Mutating a minibinder against a Hyphomonas pentapeptide repeat protein

The target is a pentapeptide repeat domain protein from Hyphomonas.

Target sequence: MDTLATETGAPAGAGGPERLIEGRDFHGADLRDQDFAGVRFRNCELRGARLDWANLAGACLNHARLLNASMTHAHLRGASMKGTNLRLAKLAQANLAGADMTGANLWQADLSGANLCGATCLWGDIAKACFAGALYDDATQLPPGFHPEAEGMIRFDMPRA

Starting binder sequence: MDEEINKKLEEGFKAAVEILEAESDKIPEEGKEYVKEMKKRIKKYSLKEKYKTLQDLKGIIFEYTDGSLNKEKKELMFKIIEEIKAYE

A model of the two together, with the target as the first chain:
């Protein structure tokens, strides 16, 4: 139910124009290293897309179809990923700090080593997802009954001098 | 064995420090202070303390820096951490 109107504050604060990509078919596309910061993906097919190392900071991927997409090392800080289909997605070492993943489907997704500090991790289906080595902190919102360290996640605190 | 591990840790520190200095405008002041004090004291750290320090630096880099910058140094640092993890 989230609309693009709910994201008007995040990329606008950077002073850039609104970036919208609509109705594009990126199935299996090579999008590695691309700069999509602040982009809203509306009605785009992203199944199997290769987004490794892509800049998706502040992007809106709400309800996006990212089944089996590869986003290793992708930069997703502050991205909106509400209700996103991430089944079988590869997010190893991705930076998801502050991302909103409410209702995202992570069935068999790989988030090993990802940064989830400050993220809203009120996920939908997480069966068979891997979180080994992923970072979290006090600001990370986790589902009731989820035990991050039992899943192999590591608590990150800013180290003191 | 310890000398080999220490050498890898120092390679990791060099990579991490270079990344943090290149993007220092993105690092919170407490993170910058941590790096400054760490650089003064690192030679006195035990191997266990050095490994913990490298993981802390990874965390700061991961949290605050632009992932598209310094990709090769970031890959080297991540690789070193994983190689040394096998000794725990």
């Amino acid at each position: 139910m989230d609309t693009l109107a709910t994201e008007t504050g995040a990329p606008a604060g950077a002073g850039g124009p609104e970036r919208l990509i609509e109705g594009r078919d990126f199935h299996g596309a090579d999008l590695r290293d691309q700069d999509f910061a602040g982009v809203r993906f509306r009605n785009c097919e992203l199944r199997g897309a290769r987004l490794d190392w892509a800049n998706l900071a502040g992007a809106c991927l709400n309800h996006a179809r990212l089944l089996n997409a590869s986003m290793t090392h992708a930069h997703l800080r502050g991205a909106s990923m509400k209700g996103t289909n991430l089944r079988l997605a590869k997010l190893a070492q991705a930076n998801l700090a502050g991302a909103d993943m409410t209702g995202a489907n992570l069935w068999q997704a790989d988030l090993s080593g990802a940064n989830l500090c400050g993220a809203t991790c009120l996920w939908g289906d997480i069966a068979k997802a891997c979180f080994a080595g992923a970072l979290y902190d006090d600001a990370t919102q986790l589902p009731p009954g989820f035990h991050p360290e039992a899943e192999g996640m590591i608590r990150f605190d800013m180290p003191r001098a | 064995m310890d000398e080999e591990i220490n050498k890898k840790l120092e390679e990791g520190f060099k990579a991490a420090v270079e990344i943090l200095e290149a993007e220092s405008d993105k690092i919170p002041e407490e993170g910058k202070e941590y790096v400054k004090e760490m650089k003064k004291r690192i030679k006195k750290y035990s191997l266990k303390e050095k490994y913990k320090t490298l993981q802390d630096l990874k965390g700061i880099i991961f949290e605050y820096t632009d992932g598209s910058l310094n990709k090769e140094k970031k890959e080297l640092m991540f690789k070193i951490i994983e190689e040394i993890k096998a000794y725990e």

All structures and binding outcomes here are computed predictions, and none has been measured.

The binder's E63 hydrogen-bonds to target N115, makes a backbone hydrogen bond with R77 and lies near the negatively charged D137. How would E63Q change the interaction?

Result: It is predicted to strengthen it, and this mutant becomes the parent sequence. Q63 keeps the R77 bond and trades the N115 bond for contact with C117 and F156. Removing the charge probably relieves repulsion from D137.

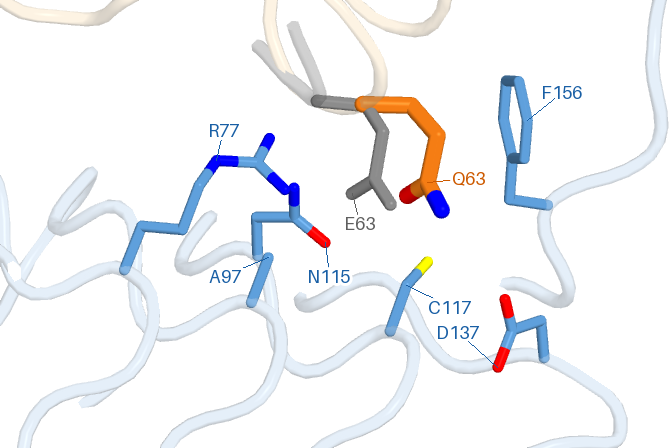
E63Q beside target R77, N115, D137 and F156, with the old side chain gray, the new one orange and target residues blue. In every panel, a dashed line is a polar contact in that particular model; the text goes by what most predictions agree on, which may be fewer bonds.

The binder's Y64 rests against target F156 and M158. Would Y64F make a stronger or a weaker candidate?

Result: Neither; the predictions are about equal, so Y64 stays. F64 keeps M158 but loses F156, while contacts shift elsewhere. The hydroxyl seems dispensable.

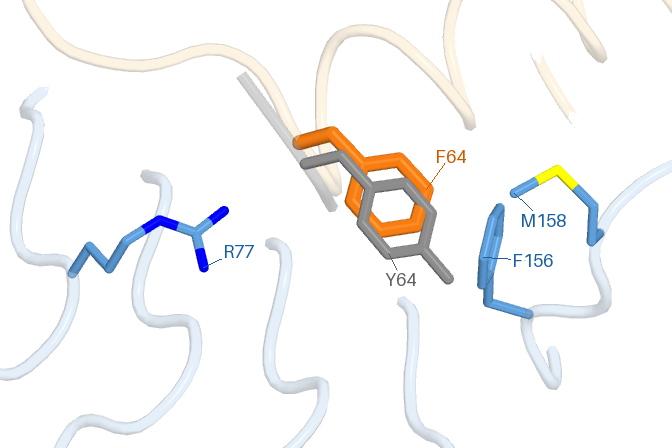
Y64F with target R77, F156 and M158.

The binder's F62 lies against target Q93, N95 and N115 and makes backbone hydrogen bonds with R77, N95 and N115. How does F62N bind compared with the parent sequence?

Result: It is predicted to bind far more weakly, and is dropped. The mutant cannot be placed reliably on the target, so its contacts are unknown. A short polar side chain may cover this surface too poorly.

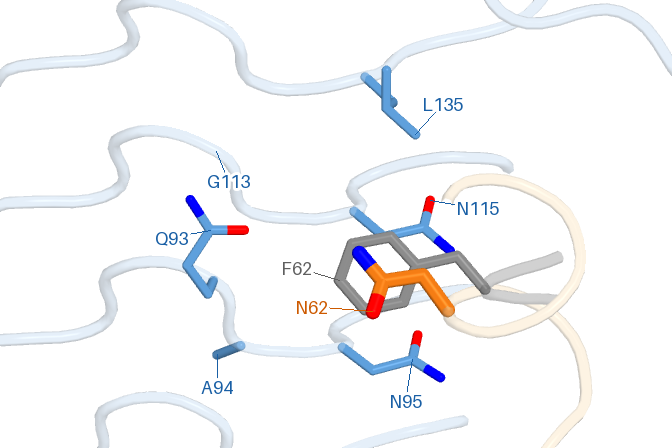
F62N with target Q93, N95 and N115.

F62 therefore still contacts target Q93, N95 and N115, while the binder's K74 has no consistent partner. How does F62M with K74Q stack up against the parent sequence?

Result: Ahead of it in predicted binding, and both mutations carry forward. M62 loses Q93 but keeps the other contacts and backbone bonds. Q74 reaches target W53, and Q63 gains a hydrogen bond to N115. Methionine plausibly preserves the nonpolar bulk that asparagine lacks, but neither mutation can be credited alone.

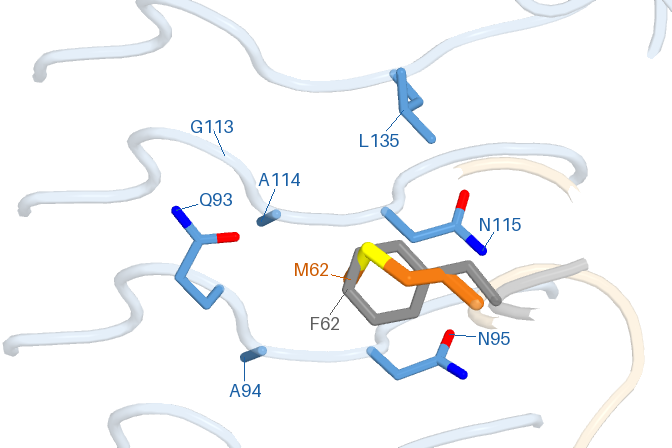
F62M, from the mutant that also carries K74Q, with target Q93, N95 and N115.

The binder's G59 only grazes target L135 and F156. If I introduce G59F, does binding go down?

Result: No, it is predicted to hold steady, and G59 stays. The ring meets both hydrophobic residues, but contacts change elsewhere: M62 loses target N95 and Q74 loses W53, for example. Gains and losses may cancel.

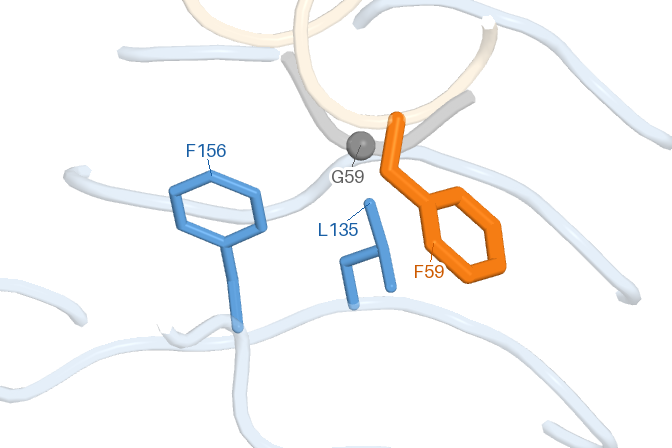
G59F with target L135 and F156.

The binder's I60, in helix 3, nestles against target F156, M158 and P159. Judge I60V: does binding drop?

Result: No, the prediction hardly moves, and I60 stays. The shorter valine reaches only P159, so a slightly smaller branched side chain seems sufficient.

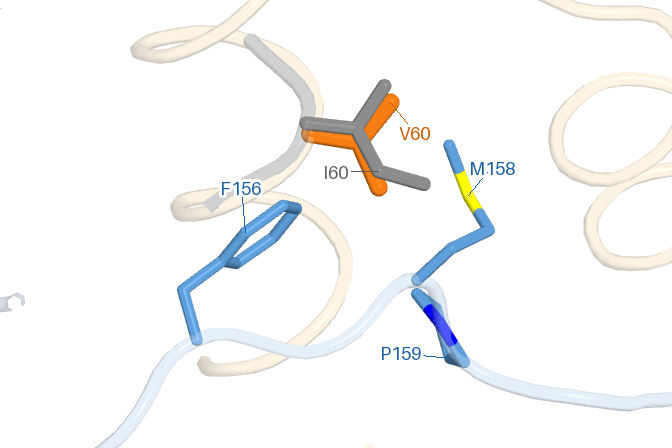
I60V with target F156, M158 and P159.

The binder's E75, in helix 4, lies against target W53 and hydrogen-bonds to it. How would E75M change the interaction?

Result: It likely wouldn't change predicted binding, so E75 stays. M75 still touches W53 without the hydrogen bond, suggesting that nonpolar contact with the ring can serve about as well.

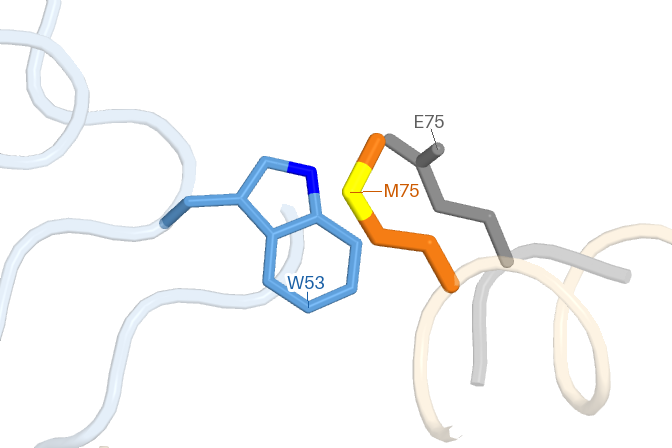
E75M with target W53.

The binder's I60 spans target F156, M158 and P159. Would I60F make a stronger or a weaker candidate?

Result: Weaker, the model suggests, and it is set aside. F60 contacts only M158. Valine also loses contacts yet is tolerated, so the likelier problem is the ring's bulk or shape, or losing P159 in particular.

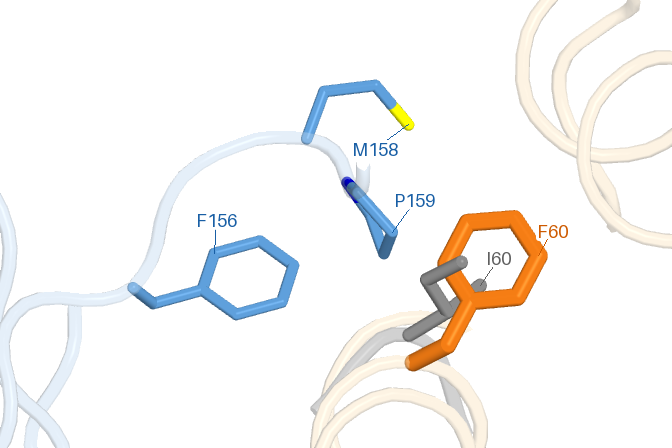
I60F with target F156, M158 and P159.

The binder's Y34, in helix 2, leans on P159 and R160 near the end of the target chain. How does Y34F bind compared with the parent sequence?

Result: It is expected to bind about equally, so Y34 stays. F34 keeps both contacts, which suggests that the hydroxyl adds little.

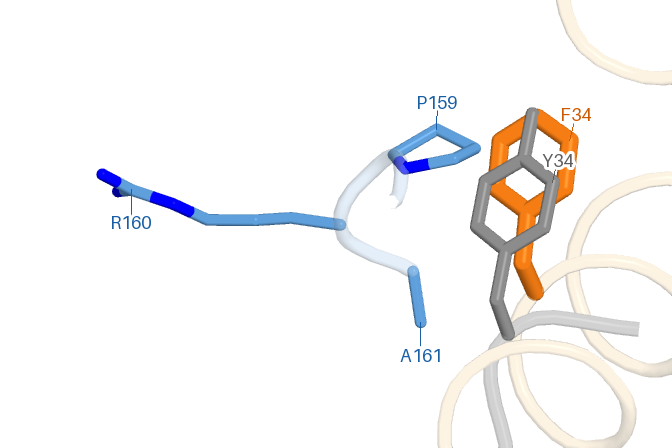
Y34F with target P159, R160 and A161.

With the ring of Y34 still against target P159 and R160, how does Y34L stack up against the parent sequence?

Result: Behind it in predicted binding, and it is not kept. L34 touches P159 and A161 but loses R160, and the binder's Q63 loses its bond to N115. A flat aromatic ring probably fits this stretch better than leucine does.

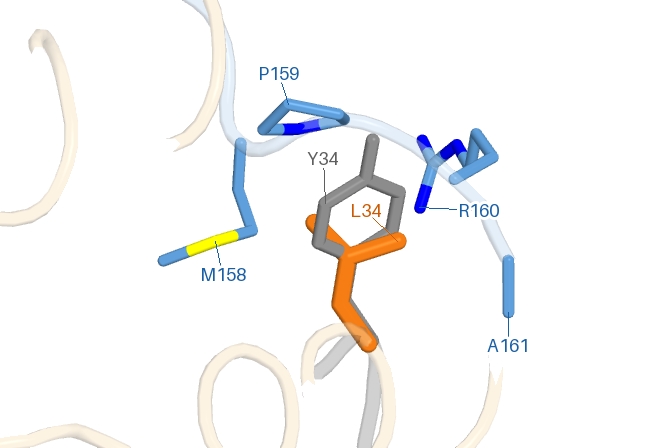
Y34L with target P159, R160 and A161.

The binder's K58 hydrogen-bonds to target Q93. If I introduce K58M, does binding go down?

Result: Yes, predicted binding drops sharply, so K58 stays. M58 finds no lasting partner, and the binder's M62 and Q74 lose their side-chain contacts with N95 and W53, respectively. Methionine has similar reach but no amino group, so lysine's charged, hydrogen-bonding tip is probably what counts.

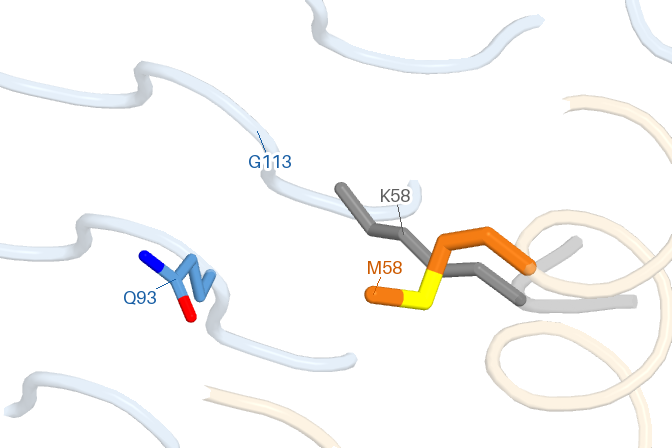
K58M with target Q93 and G113.

The binder's Q74 and E75 both touch target W53, and E75 also hydrogen-bonds to it. Judge Q74F with E75Q: does binding drop?

Result: Yes, computed binding falls, and neither mutation is kept. Both new residues touch W53, but the hydrogen bond is gone. E75M loses that bond without penalty, so the contacts do not explain the decline, and neither mutation can be singled out.

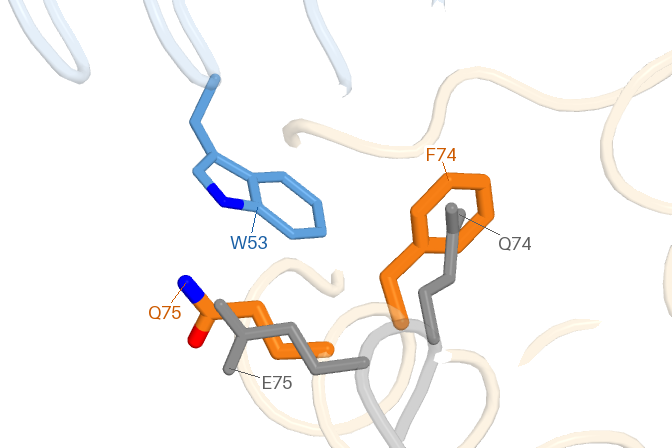
Q74F and E75Q with target W53.

The binder's Q63 now hydrogen-bonds to target N115, touches C117 and F156, and makes a backbone bond with R77. How would Q63L change the interaction?

Result: It is predicted to weaken it, so Q63 stays. L63 retains R77 and F156 but loses N115 and C117. Since glutamine beats both glutamate and leucine, this site seems to prefer a neutral side chain that can hydrogen-bond.

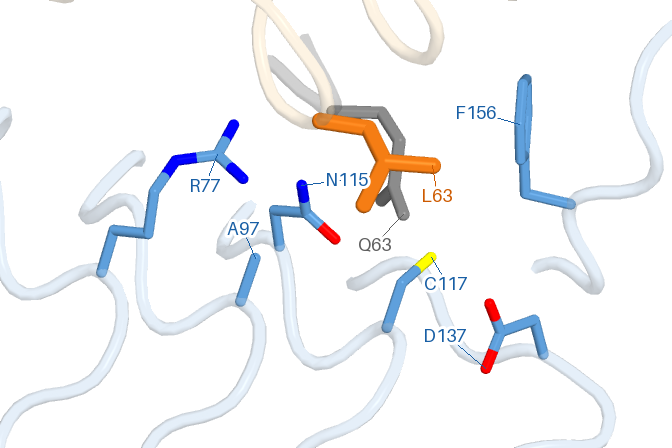
Q63L with target N115, C117, D137 and F156.

The binder's F78, in helix 4, sits against target H73 and Q93. Would F78N make a stronger or a weaker candidate?

Result: Much stronger, by prediction, and it becomes the parent sequence. N78 hydrogen-bonds to both residues and stays in contact with Q93. Its amide probably satisfies polar groups that a phenyl ring can only cover.

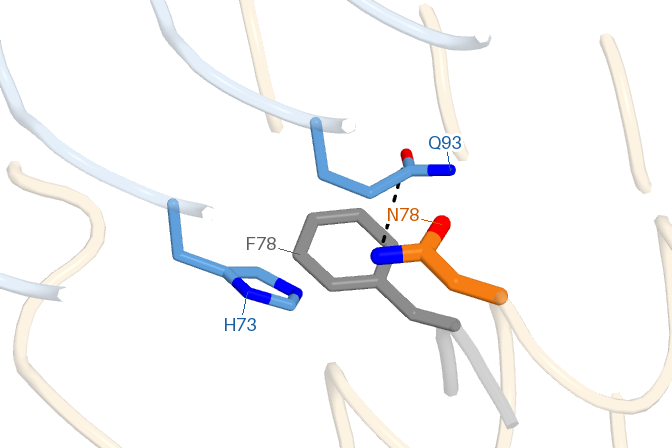
F78N with target H73 and Q93.

The binder's E37 touches A161, the last residue of the target sequence. How does E37L bind compared with the parent sequence?

Result: Its modelled binding is about the same, so E37 stays. L37 also touches A161, though the binder's Y34 loses R160. Charge seems to matter little here.

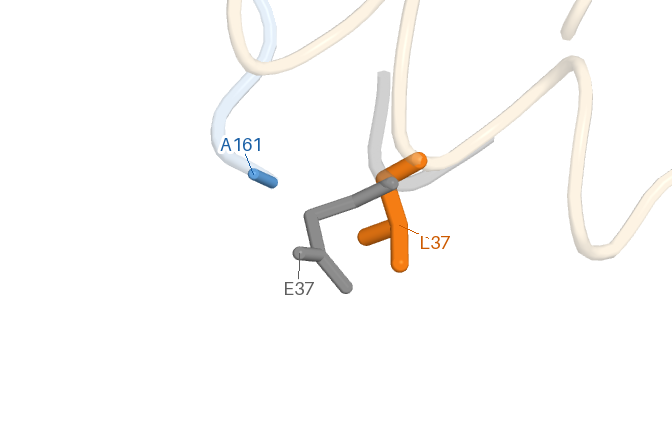
E37L with target A161.

The binder's S68, in a loop, just brushes target H75. How does S68P stack up against the parent sequence?

Result: Roughly level in predicted binding, and S68 stays. Proline makes equally little contact with H75, and the loop apparently tolerates its rigidity.

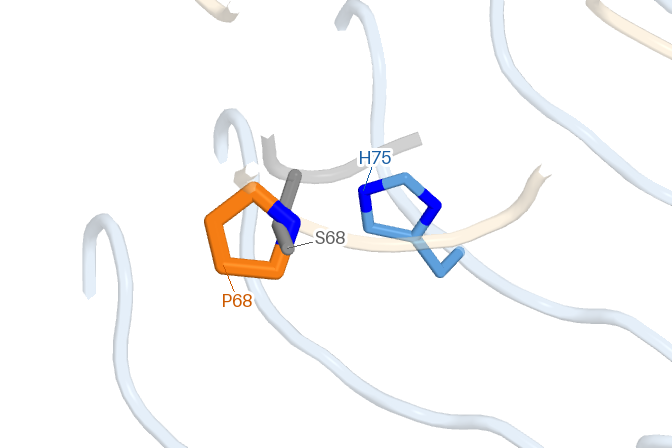
S68P with target H75.

The best design carries E63Q, F62M, K74Q and F78N, and is predicted to bind far better than the starting binder, with a confidently modelled interface.

Final binder sequence: MDEEINKKLEEGFKAAVEILEAESDKIPEEGKEYVKEMKKRIKKYSLKEKYKTLQDLKGIIMQYTDGSLNKEKQELMNKIIEEIKAYE

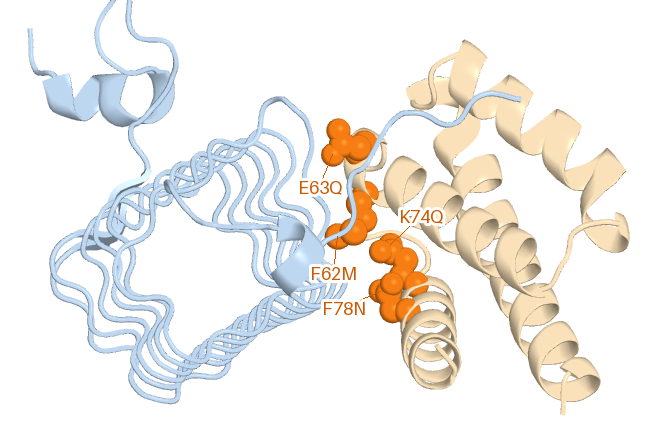
The final complex, with the target pale blue, the binder pale orange and the side chains that differ from the start as orange spheres.

The predictions favor hydrogen-bonding partners around the target's Q93: lysine at binder position 58, which in the final model also bonds to the G113 backbone, and asparagine at 78, which also engages H73. Position 62 does best with a sizeable nonpolar side chain, methionine or phenylalanine, against target N95 and N115. Position 63 favors neutral, polar glutamine between target N115 and D137.

Along the target's F156 to R160 stretch, the predictions favor isoleucine or valine at binder position 60 and an aromatic ring at 34, while tyrosine and phenylalanine both serve at 64. Around target W53, the best design uses Q74, E75 or an equally good methionine, and K71, which also forms a salt bridge with target D33, though its importance is untested. The mutations tried at binder positions 37, 59 and 68 make little difference.

The predictions argue most strongly against methionine at binder position 58, asparagine at 62 and phenylalanine at 78. They also disfavor glutamate or leucine at 63, phenylalanine at 60, leucine at 34, and Q74F combined with E75Q.